# Nanobody replacements against the putative esterase Rv1847

The starting design is a nanobody modelled with all three CDR loops against Rv1847, a putative bacterial esterase.

Target sequence: MQPSPDSPAPLNVTVPFDSELGLQFTELGPDGARAQLDVRPKLLQLTGVVHGGVYCAMIESIASMAAFAWLNSHGEGGSVVGVNNNTDFVRSISSGMVYGTAEPLHRGRRQQLWLVTITDDTDRVVARGQVRLQNLEARP

Starting nanobody: EVQLQASGGGLVQAGGSLRLSCAASRSIDDLLMNGWYRQAPGKQRELVASIFIFGITYYPDSVKGRFAISRDNAENTVYLQMNSLKPEDTAVYYCNTYDPDFEGFWGQGTQVTVSS

Computed backbone of the complex, before any changes:
Amino acid sequence: MQPSPDSPAPLNVTVPFDSELGLQFTELGPDGARAQLDVRPKLLQLTGVVHGGVYCAMIESIASMAAFAWLNSHGEGGSVVGVNNNTDFVRSISSGMVYGTAEPLHRGRRQQLWLVTITDDTDRVVARGQVRLQNLEARP
Amino acid sequence: EVQLQASGGGLVQAGGSLRLSCAASRSIDDLLMNGWYRQAPGKQRELVASIFIFGITYYPDSVKGRFAISRDNAENTVYLQMNSLKPEDTAVYYCNTYDPDFEGFWGQGTQVTVSS
Repeated sequence: MQPSPDSPAPLNVTVPFDSELGLQFTELGPDGARAQLDVRPKLLQLTGVVHGGVYCAMIESIASMAAFAWLNSHGEGGSVVGVNNNTDFVRSISSGMVYGTAEPLHRGRRQQLWLVTITDDTDRVVARGQVRLQNLEARP
Repeated sequence: EVQLQASGGGLVQAGGSLRLSCAASRSIDDLLMNGWYRQAPGKQRELVASIFIFGITYYPDSVKGRFAISRDNAENTVYLQMNSLKPEDTAVYYCNTYDPDFEGFWGQGTQVTVSS
């Protein structure tokens, strides 16, 4: 019988906006993050395709969490805040799953830059964005 | 403010196991992350496990497959199960957390010594 670590306790805390979007993280660490989202009718804009703002929000959240994980891996404390989100919308879709993957472009003492690519269930790019984040020191 | 109490360290033979506990002074339900770090004499402190608010865990390659982090929200406690211990795992182990305002809090260390 393999060692049985305690099952992860369910977290009672929801990230409120991510929860409303249906964003689910599947990987998170100092070198990247992955998340997924089921396209639901409430996420569609007037003409029946996913609202571009959904991708902006996904990209912002995925980058922010990856950036926080990187900052925490140093053990110095503090937080990150997004200061720029530049997202390109590449392909329209109206249903199915989308997947986000964050990769670091720069992880510095003061700022971080992350690339997040959103793909559909056939691995085609749907949206891609760069998020620049400011590291904030722990309050004295 | 969150106060953290780490315990469970000790002397163990190589190949053995230990479980560290990090008890919090209040509810851990809303904490953004809980982490375990270690620091060996003359070395930099390094992250060995973290668990995020949505339950996803992270481990560096040096301990992946051997260490497991978990939370017990009913007991306000975070655990680090350490299996297949090696002398290289000898260190003082620290736990930390981040609250919803991204403020970090640290526990006192607990010594783990792995004899060859």

Numbering is sequential along each chain. CDR1 reaches the target loop at Asn12 and Val13, and CDR2 lies along the target strand from Phe25 to Gly29. CDR3 rests on the target helix bearing Phe68 and Asn72 and forms a salt bridge with target Arg139.

All structures and effects on binding are computed, not measured, and reflect a prediction model's assessment of the interface. Each variant is made from and compared with the baseline, the best design so far.

## Phenylalanine 52 to isoleucine, glycine 55 to glutamate, tyrosine 98 to tryptophan

Binder Phe52 rests on target Leu28 and Ala69, and Gly55 grazes target Pro8. Tyr98 lies against target Phe68 and hydrogen-bonds to Asn72 and the Gly77 backbone. The variant ranks worse and is dropped. With no reliable pose, the cause cannot be traced to any one replacement.

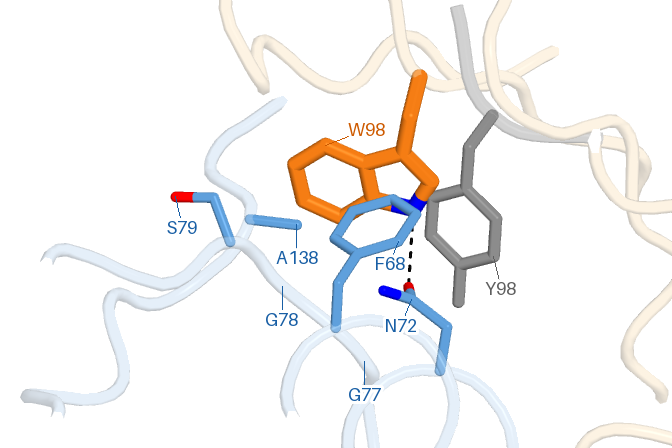
Tyrosine 98 to tryptophan near target Phe68 and Asn72, with the old side chain gray, the new one orange and target residues blue. Each close-up shows one of several predicted models, with close polar atoms joined by dashes; the text follows the consensus of the predictions, so the two can differ.

## Aspartate 29 to lysine, tyrosine 98 to lysine, phenylalanine 102 to aspartate

Binder Asp29 hydrogen-bonds to target Asn12, while Tyr98 and Phe102 both contact target Phe68. These replacements are expected to reduce affinity sharply. No dependable pose emerges, but charges are plausibly poor substitutes for rings on a hydrophobic patch.

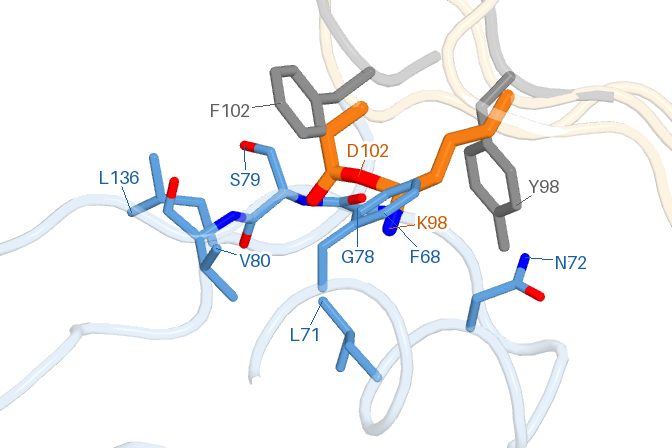
Tyrosine 98 to lysine and phenylalanine 102 to aspartate, overlaid on the baseline pose near target Phe68 and Ser79.

## Aspartate 30 to serine, tyrosine 58 to isoleucine, phenylalanine 102 to serine

Binder Asp30 touches target Val13, Tyr58 covers target Gly29 and Pro30, and Phe102 meets target Phe68 and Ser79. The result ranks far worse and cannot be placed reliably. Losing the Phe102 ring is one possible cause.

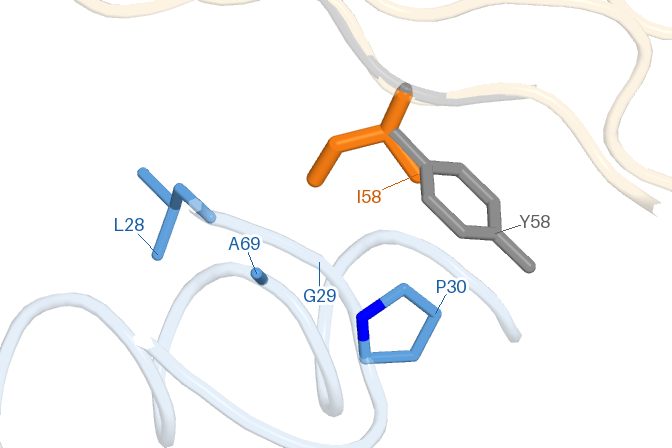
Tyrosine 58 to isoleucine, overlaid on the baseline pose near target Gly29 and Pro30.

## Isoleucine 53 to tyrosine

Ile53 in CDR2 contacts target Val15. The variant ranks better and becomes the baseline. Tyr53 keeps that contact and adds target Leu11, although binder Met33 leaves target Phe68. The larger ring probably spans more of this hydrophobic loop.

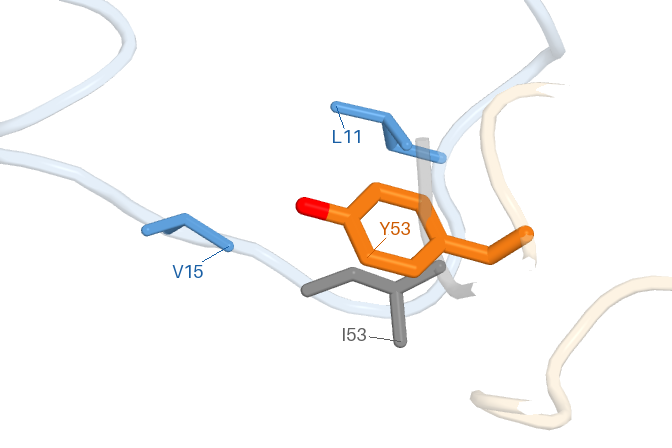
Isoleucine 53 to tyrosine beside target Leu11 and Val15.

## Phenylalanine 54 to leucine, tyrosine 58 to threonine

Binder Phe54 now sits on target Phe25 and Leu28, and Tyr58 on target Gly29 and Pro30. The pair is expected to enhance affinity and is carried forward.

Leu54 follows the target strand from Phe25 to Leu28, and Thr58 touches target Pro30 and Ser73. The pose shifts: binder Leu32 gains target Met65, Met33 gains target Phe68 and Asn72, and framework Tyr37 loses contacts. Smaller side chains may let the nanobody settle against the helix.

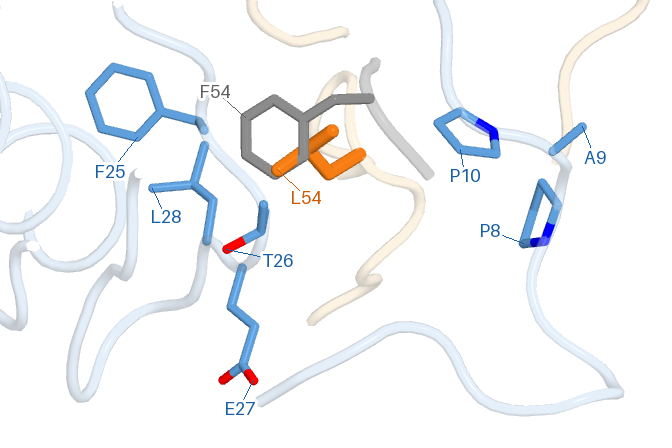
Phenylalanine 54 to leucine along target Phe25 through Leu28.

## Isoleucine 56 to threonine, glycine 104 to aspartate

Binder Ile56 only brushes target Leu28 through Pro30, and Gly104 in CDR3 has no lasting contact. This variant ranks better and takes over as baseline.

Thr56 hydrogen-bonds to the target Leu28 backbone. Asp104 forms a salt bridge and hydrogen bonds with target Arg139, whose backbone also bonds to framework Arg45. Both replacements appear to supply matching polar partners, so either could account for the gain.

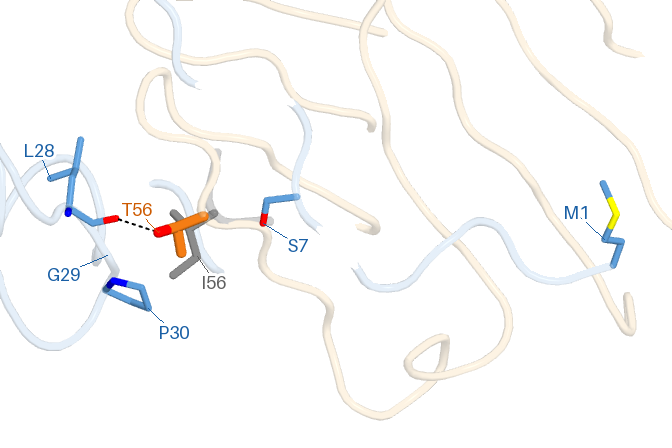
Isoleucine 56 to threonine near target Leu28, Gly29 and Pro30.

## Aspartate 29 to serine, leucine 31 to serine, aspartate 101 to asparagine

Binder Asp29 and Leu31 skim the target loop around Leu11 and Val13, while Asp101 has no steady partner. The replacements are expected to enhance affinity, and all three are kept.

The new side chains engage the target no more than the old ones, so their contacts do not explain the result. The effect may be indirect, as binder Leu47, Asn73 and Phe102 gain contacts with target Asn72, Leu11 and Ser79, respectively.

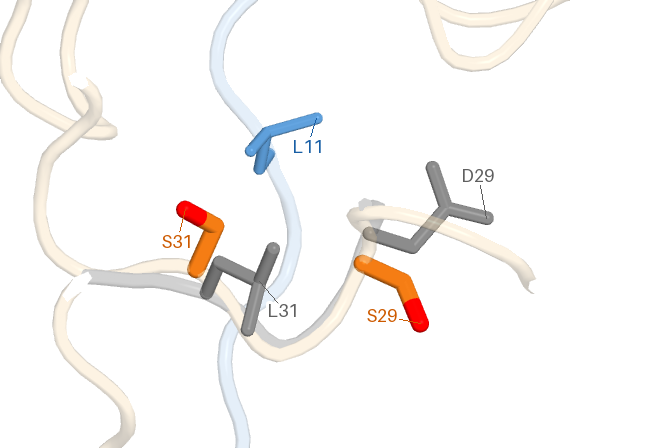
Aspartate 29 to serine and leucine 31 to serine near target Leu11.

## Isoleucine 28 to valine, serine 29 to isoleucine, aspartate 104 to tryptophan

Binder Ile28 and Ser29 lightly touch target Leu11, and Asp104 pairs with target Arg139. The variant ranks worse. Trp104 contacts target Phe68, Gly78 and Arg139 and hydrogen-bonds to Ser79, while Val28 and Ile29 stay peripheral. The added packing probably fails to make up for the lost salt bridge.

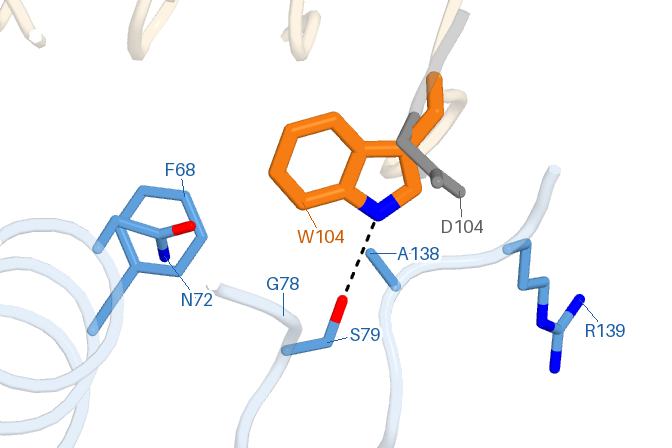
Aspartate 104 to tryptophan among target Phe68, Ser79 and Arg139.

## Leucine 32 to tyrosine

Leu32 in CDR1 nestles against target Val13 and Met65. This single replacement is expected to reduce affinity greatly. Tyr32 retains only Met65, and binder Phe102 loses target Ser64, Ser79 and Val80. The longer, more polar side chain likely fits poorly and disturbs CDR3.

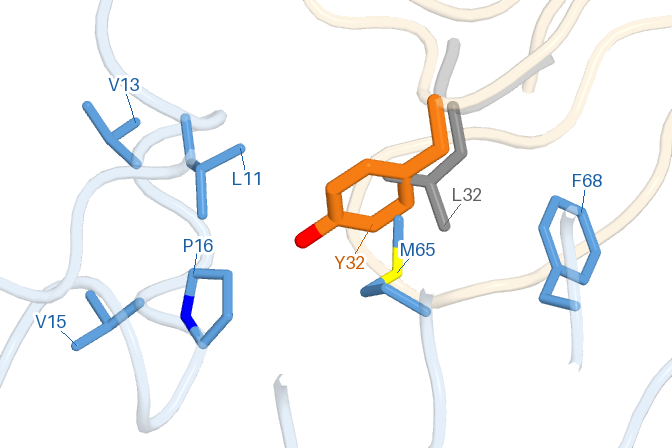
Leucine 32 to tyrosine near target Val13, Met65 and Phe68.

## Tyrosine 98 to isoleucine, aspartate 104 to glycine

Binder Tyr98 now lies on target Phe68 and Gly78, and Asp104 holds target Arg139. Together the replacements rank worse. Ile98 keeps only Phe68, and Gly104 has no stable contact. Reduced packing and the missing charge pair may both contribute.

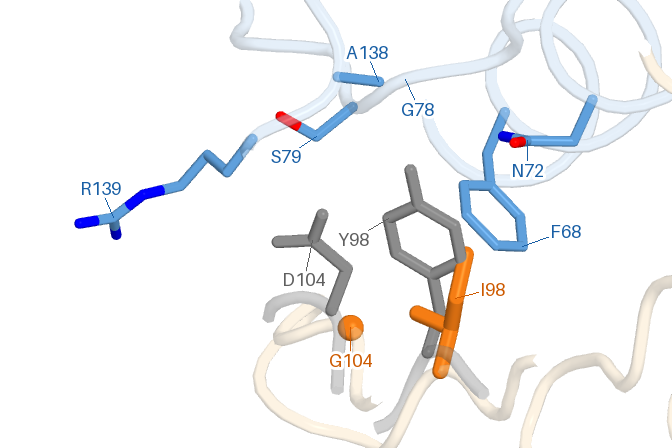
Tyrosine 98 to isoleucine and aspartate 104 to glycine near target Phe68, Gly78 and Arg139.

## Tyrosine 53 to isoleucine

Binder Tyr53 now contacts target Leu11, Val13 and Leu28, with a backbone-to-backbone hydrogen bond to Leu11. The reversion ranks far worse. Ile53 touches only Leu11 and lacks the bond. As in the earlier forward replacement, the ring seems to cover more hydrophobic surface, and it may also help align the backbones.

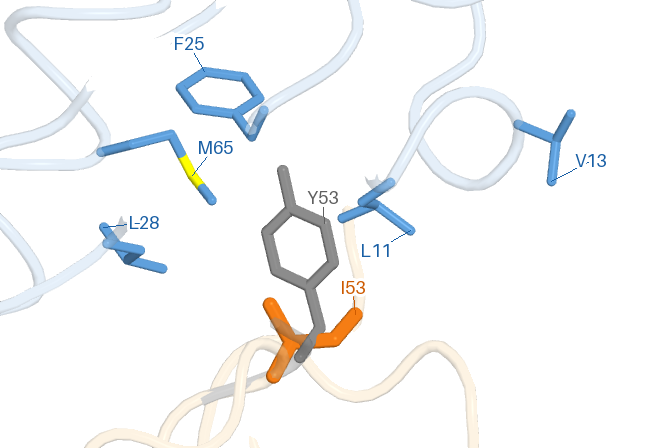
Tyrosine 53 to isoleucine among target Leu11, Val13 and Leu28.

## Leucine 32 to tryptophan, methionine 33 to isoleucine

Binder Leu32 meets target Val13 and Met65, while Met33 lies against target Phe68 and Asn72. A large reduction in affinity is expected, and the pose is uncertain. Crowding at position 32 would fit the tyrosine result, though branched Ile33 could also matter.

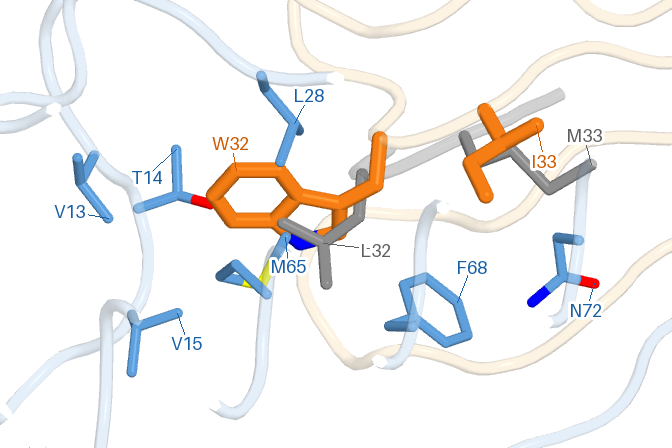
Leucine 32 to tryptophan and methionine 33 to isoleucine near target Val13, Met65 and Phe68.

## Phenylalanine 52 to threonine, proline 100 to glycine

Binder Phe52 bridges the target's strand at Leu28 and its helix at Phe68, Ala69 and Asn72. Pro100 rests on target Val13 and Val15. The variant ranks far worse, with no trustworthy pose. Both replacements remove nonpolar surface, and glycine may also loosen CDR3.

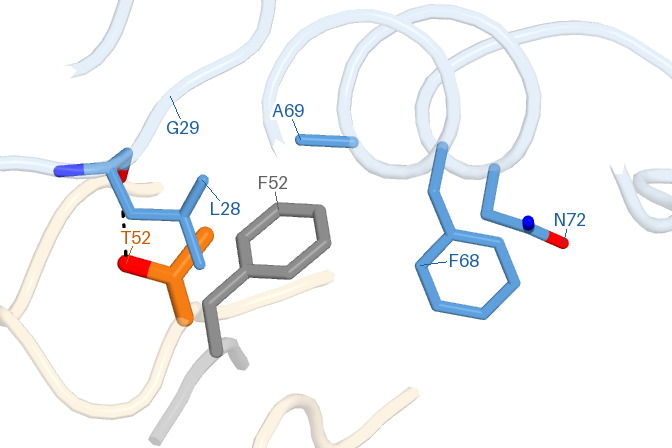
Phenylalanine 52 to threonine near target Leu28, Phe68 and Ala69.

## Threonine 56 to isoleucine, tyrosine 98 to glycine, phenylalanine 102 to isoleucine

Binder Thr56 bonds to the target Leu28 backbone. Tyr98 and Phe102 share target Phe68, with Phe102 also reaching target Ser64, Ser79 and Val80. This combination is expected to reduce affinity steeply. Its placement is unresolved, but removing a hydroxyl and two rings is a likely cause.

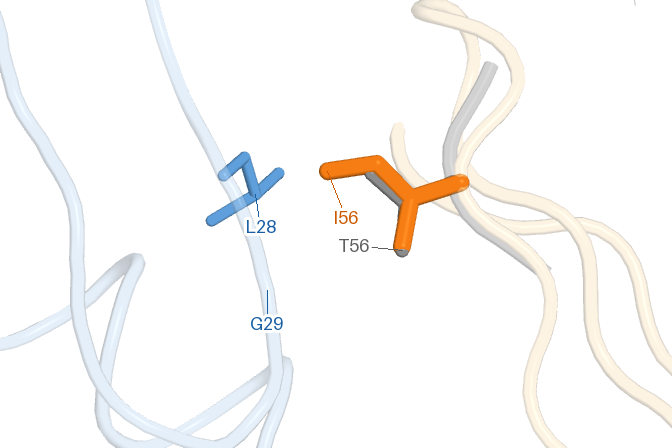
Threonine 56 to isoleucine, overlaid on the baseline pose beside target Leu28 and Gly29.

## Leucine 54 to phenylalanine, aspartate 104 to glycine

Binder Leu54 runs along target Phe25 through Glu27, and Asp104 engages target Arg139. The double reversion ranks worse. In a shifted pose, Phe54 adds target Pro8, Pro10 and Leu28, but Gly104 lets go of Arg139. The lost salt bridge may outweigh the wider contact, although the ring's own effect is not isolated.

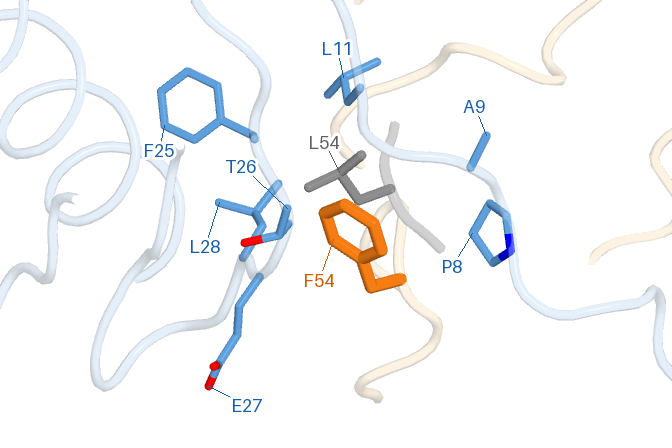
Leucine 54 to phenylalanine near target Pro8 and Phe25 through Leu28.

## Aspartate 30 to histidine, threonine 56 to phenylalanine, tyrosine 98 to asparagine

Binder Asp30 grazes target Val13, Thr56 bonds to target Leu28, and Tyr98 covers target Phe68 and Gly78. The variant ranks far worse. His30 gains a hydrogen bond to the target Asn12 backbone, Phe56 trades the Leu28 bond for packing against target Gly29 and Pro30, and Asn98 keeps only Phe68. The losses at 56 and 98 plausibly dominate.

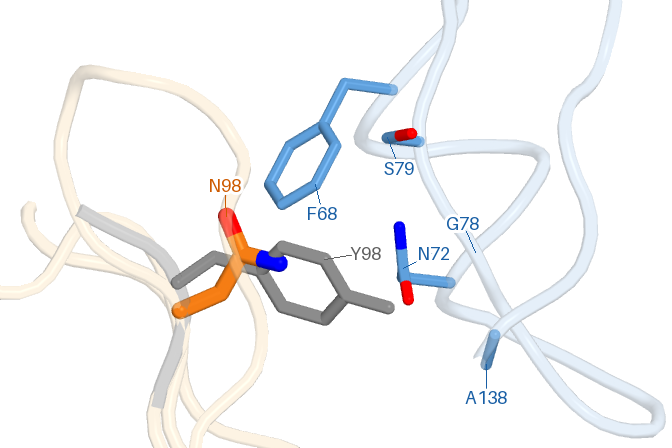
Tyrosine 98 to asparagine near target Phe68 and Gly78.

## The resulting design and what the target wants

Best design overall: EVQLQASGGGLVQAGGSLRLSCAASRSISDSLMNGWYRQAPGKQRELVASIFYLGTTTYPDSVKGRFAISRDNAENTVYLQMNSLKPEDTAVYYCNTYDPNFEDFWGQGTQVTVSS

It ranks far better than the start and has a confidently predicted interface. Its replacements give it Ser29, Ser31, Tyr53, Leu54, Thr56, Thr58, Asn101 and Asp104.

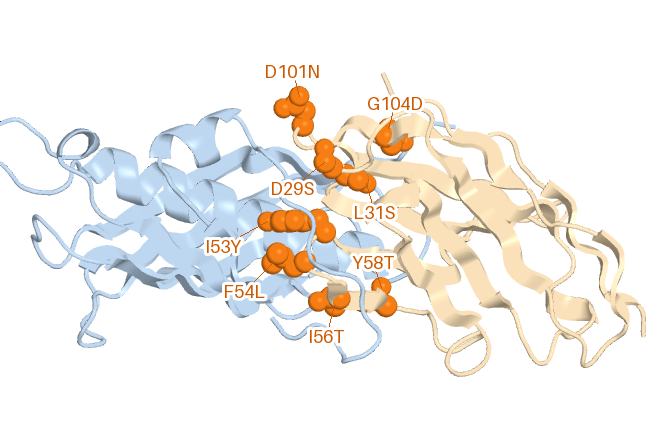
The final complex, with the target pale blue, the binder pale orange and side chains that differ from the start as orange spheres.

The predictions favor a closely fitted hydrophobic interface supported by polar contacts. Single replacements give the clearest evidence: tyrosine over isoleucine at binder position 53, against target Leu11, Val13 and Leu28, and leucine over tyrosine at 32, against target Val13 and Met65.

Combined replacements suggest keeping binder Phe52, Tyr98 and Phe102 around target Phe68, with the smaller Leu54 and Thr58 along the strand and its end. They also favor threonine at 56 for the target Leu28 backbone and aspartate at 104 for target Arg139. The predictions disfavor bulky rings at 32, charged or small residues in place of the aromatic cluster, and trading the polar bonds at 56 or 104 for extra packing.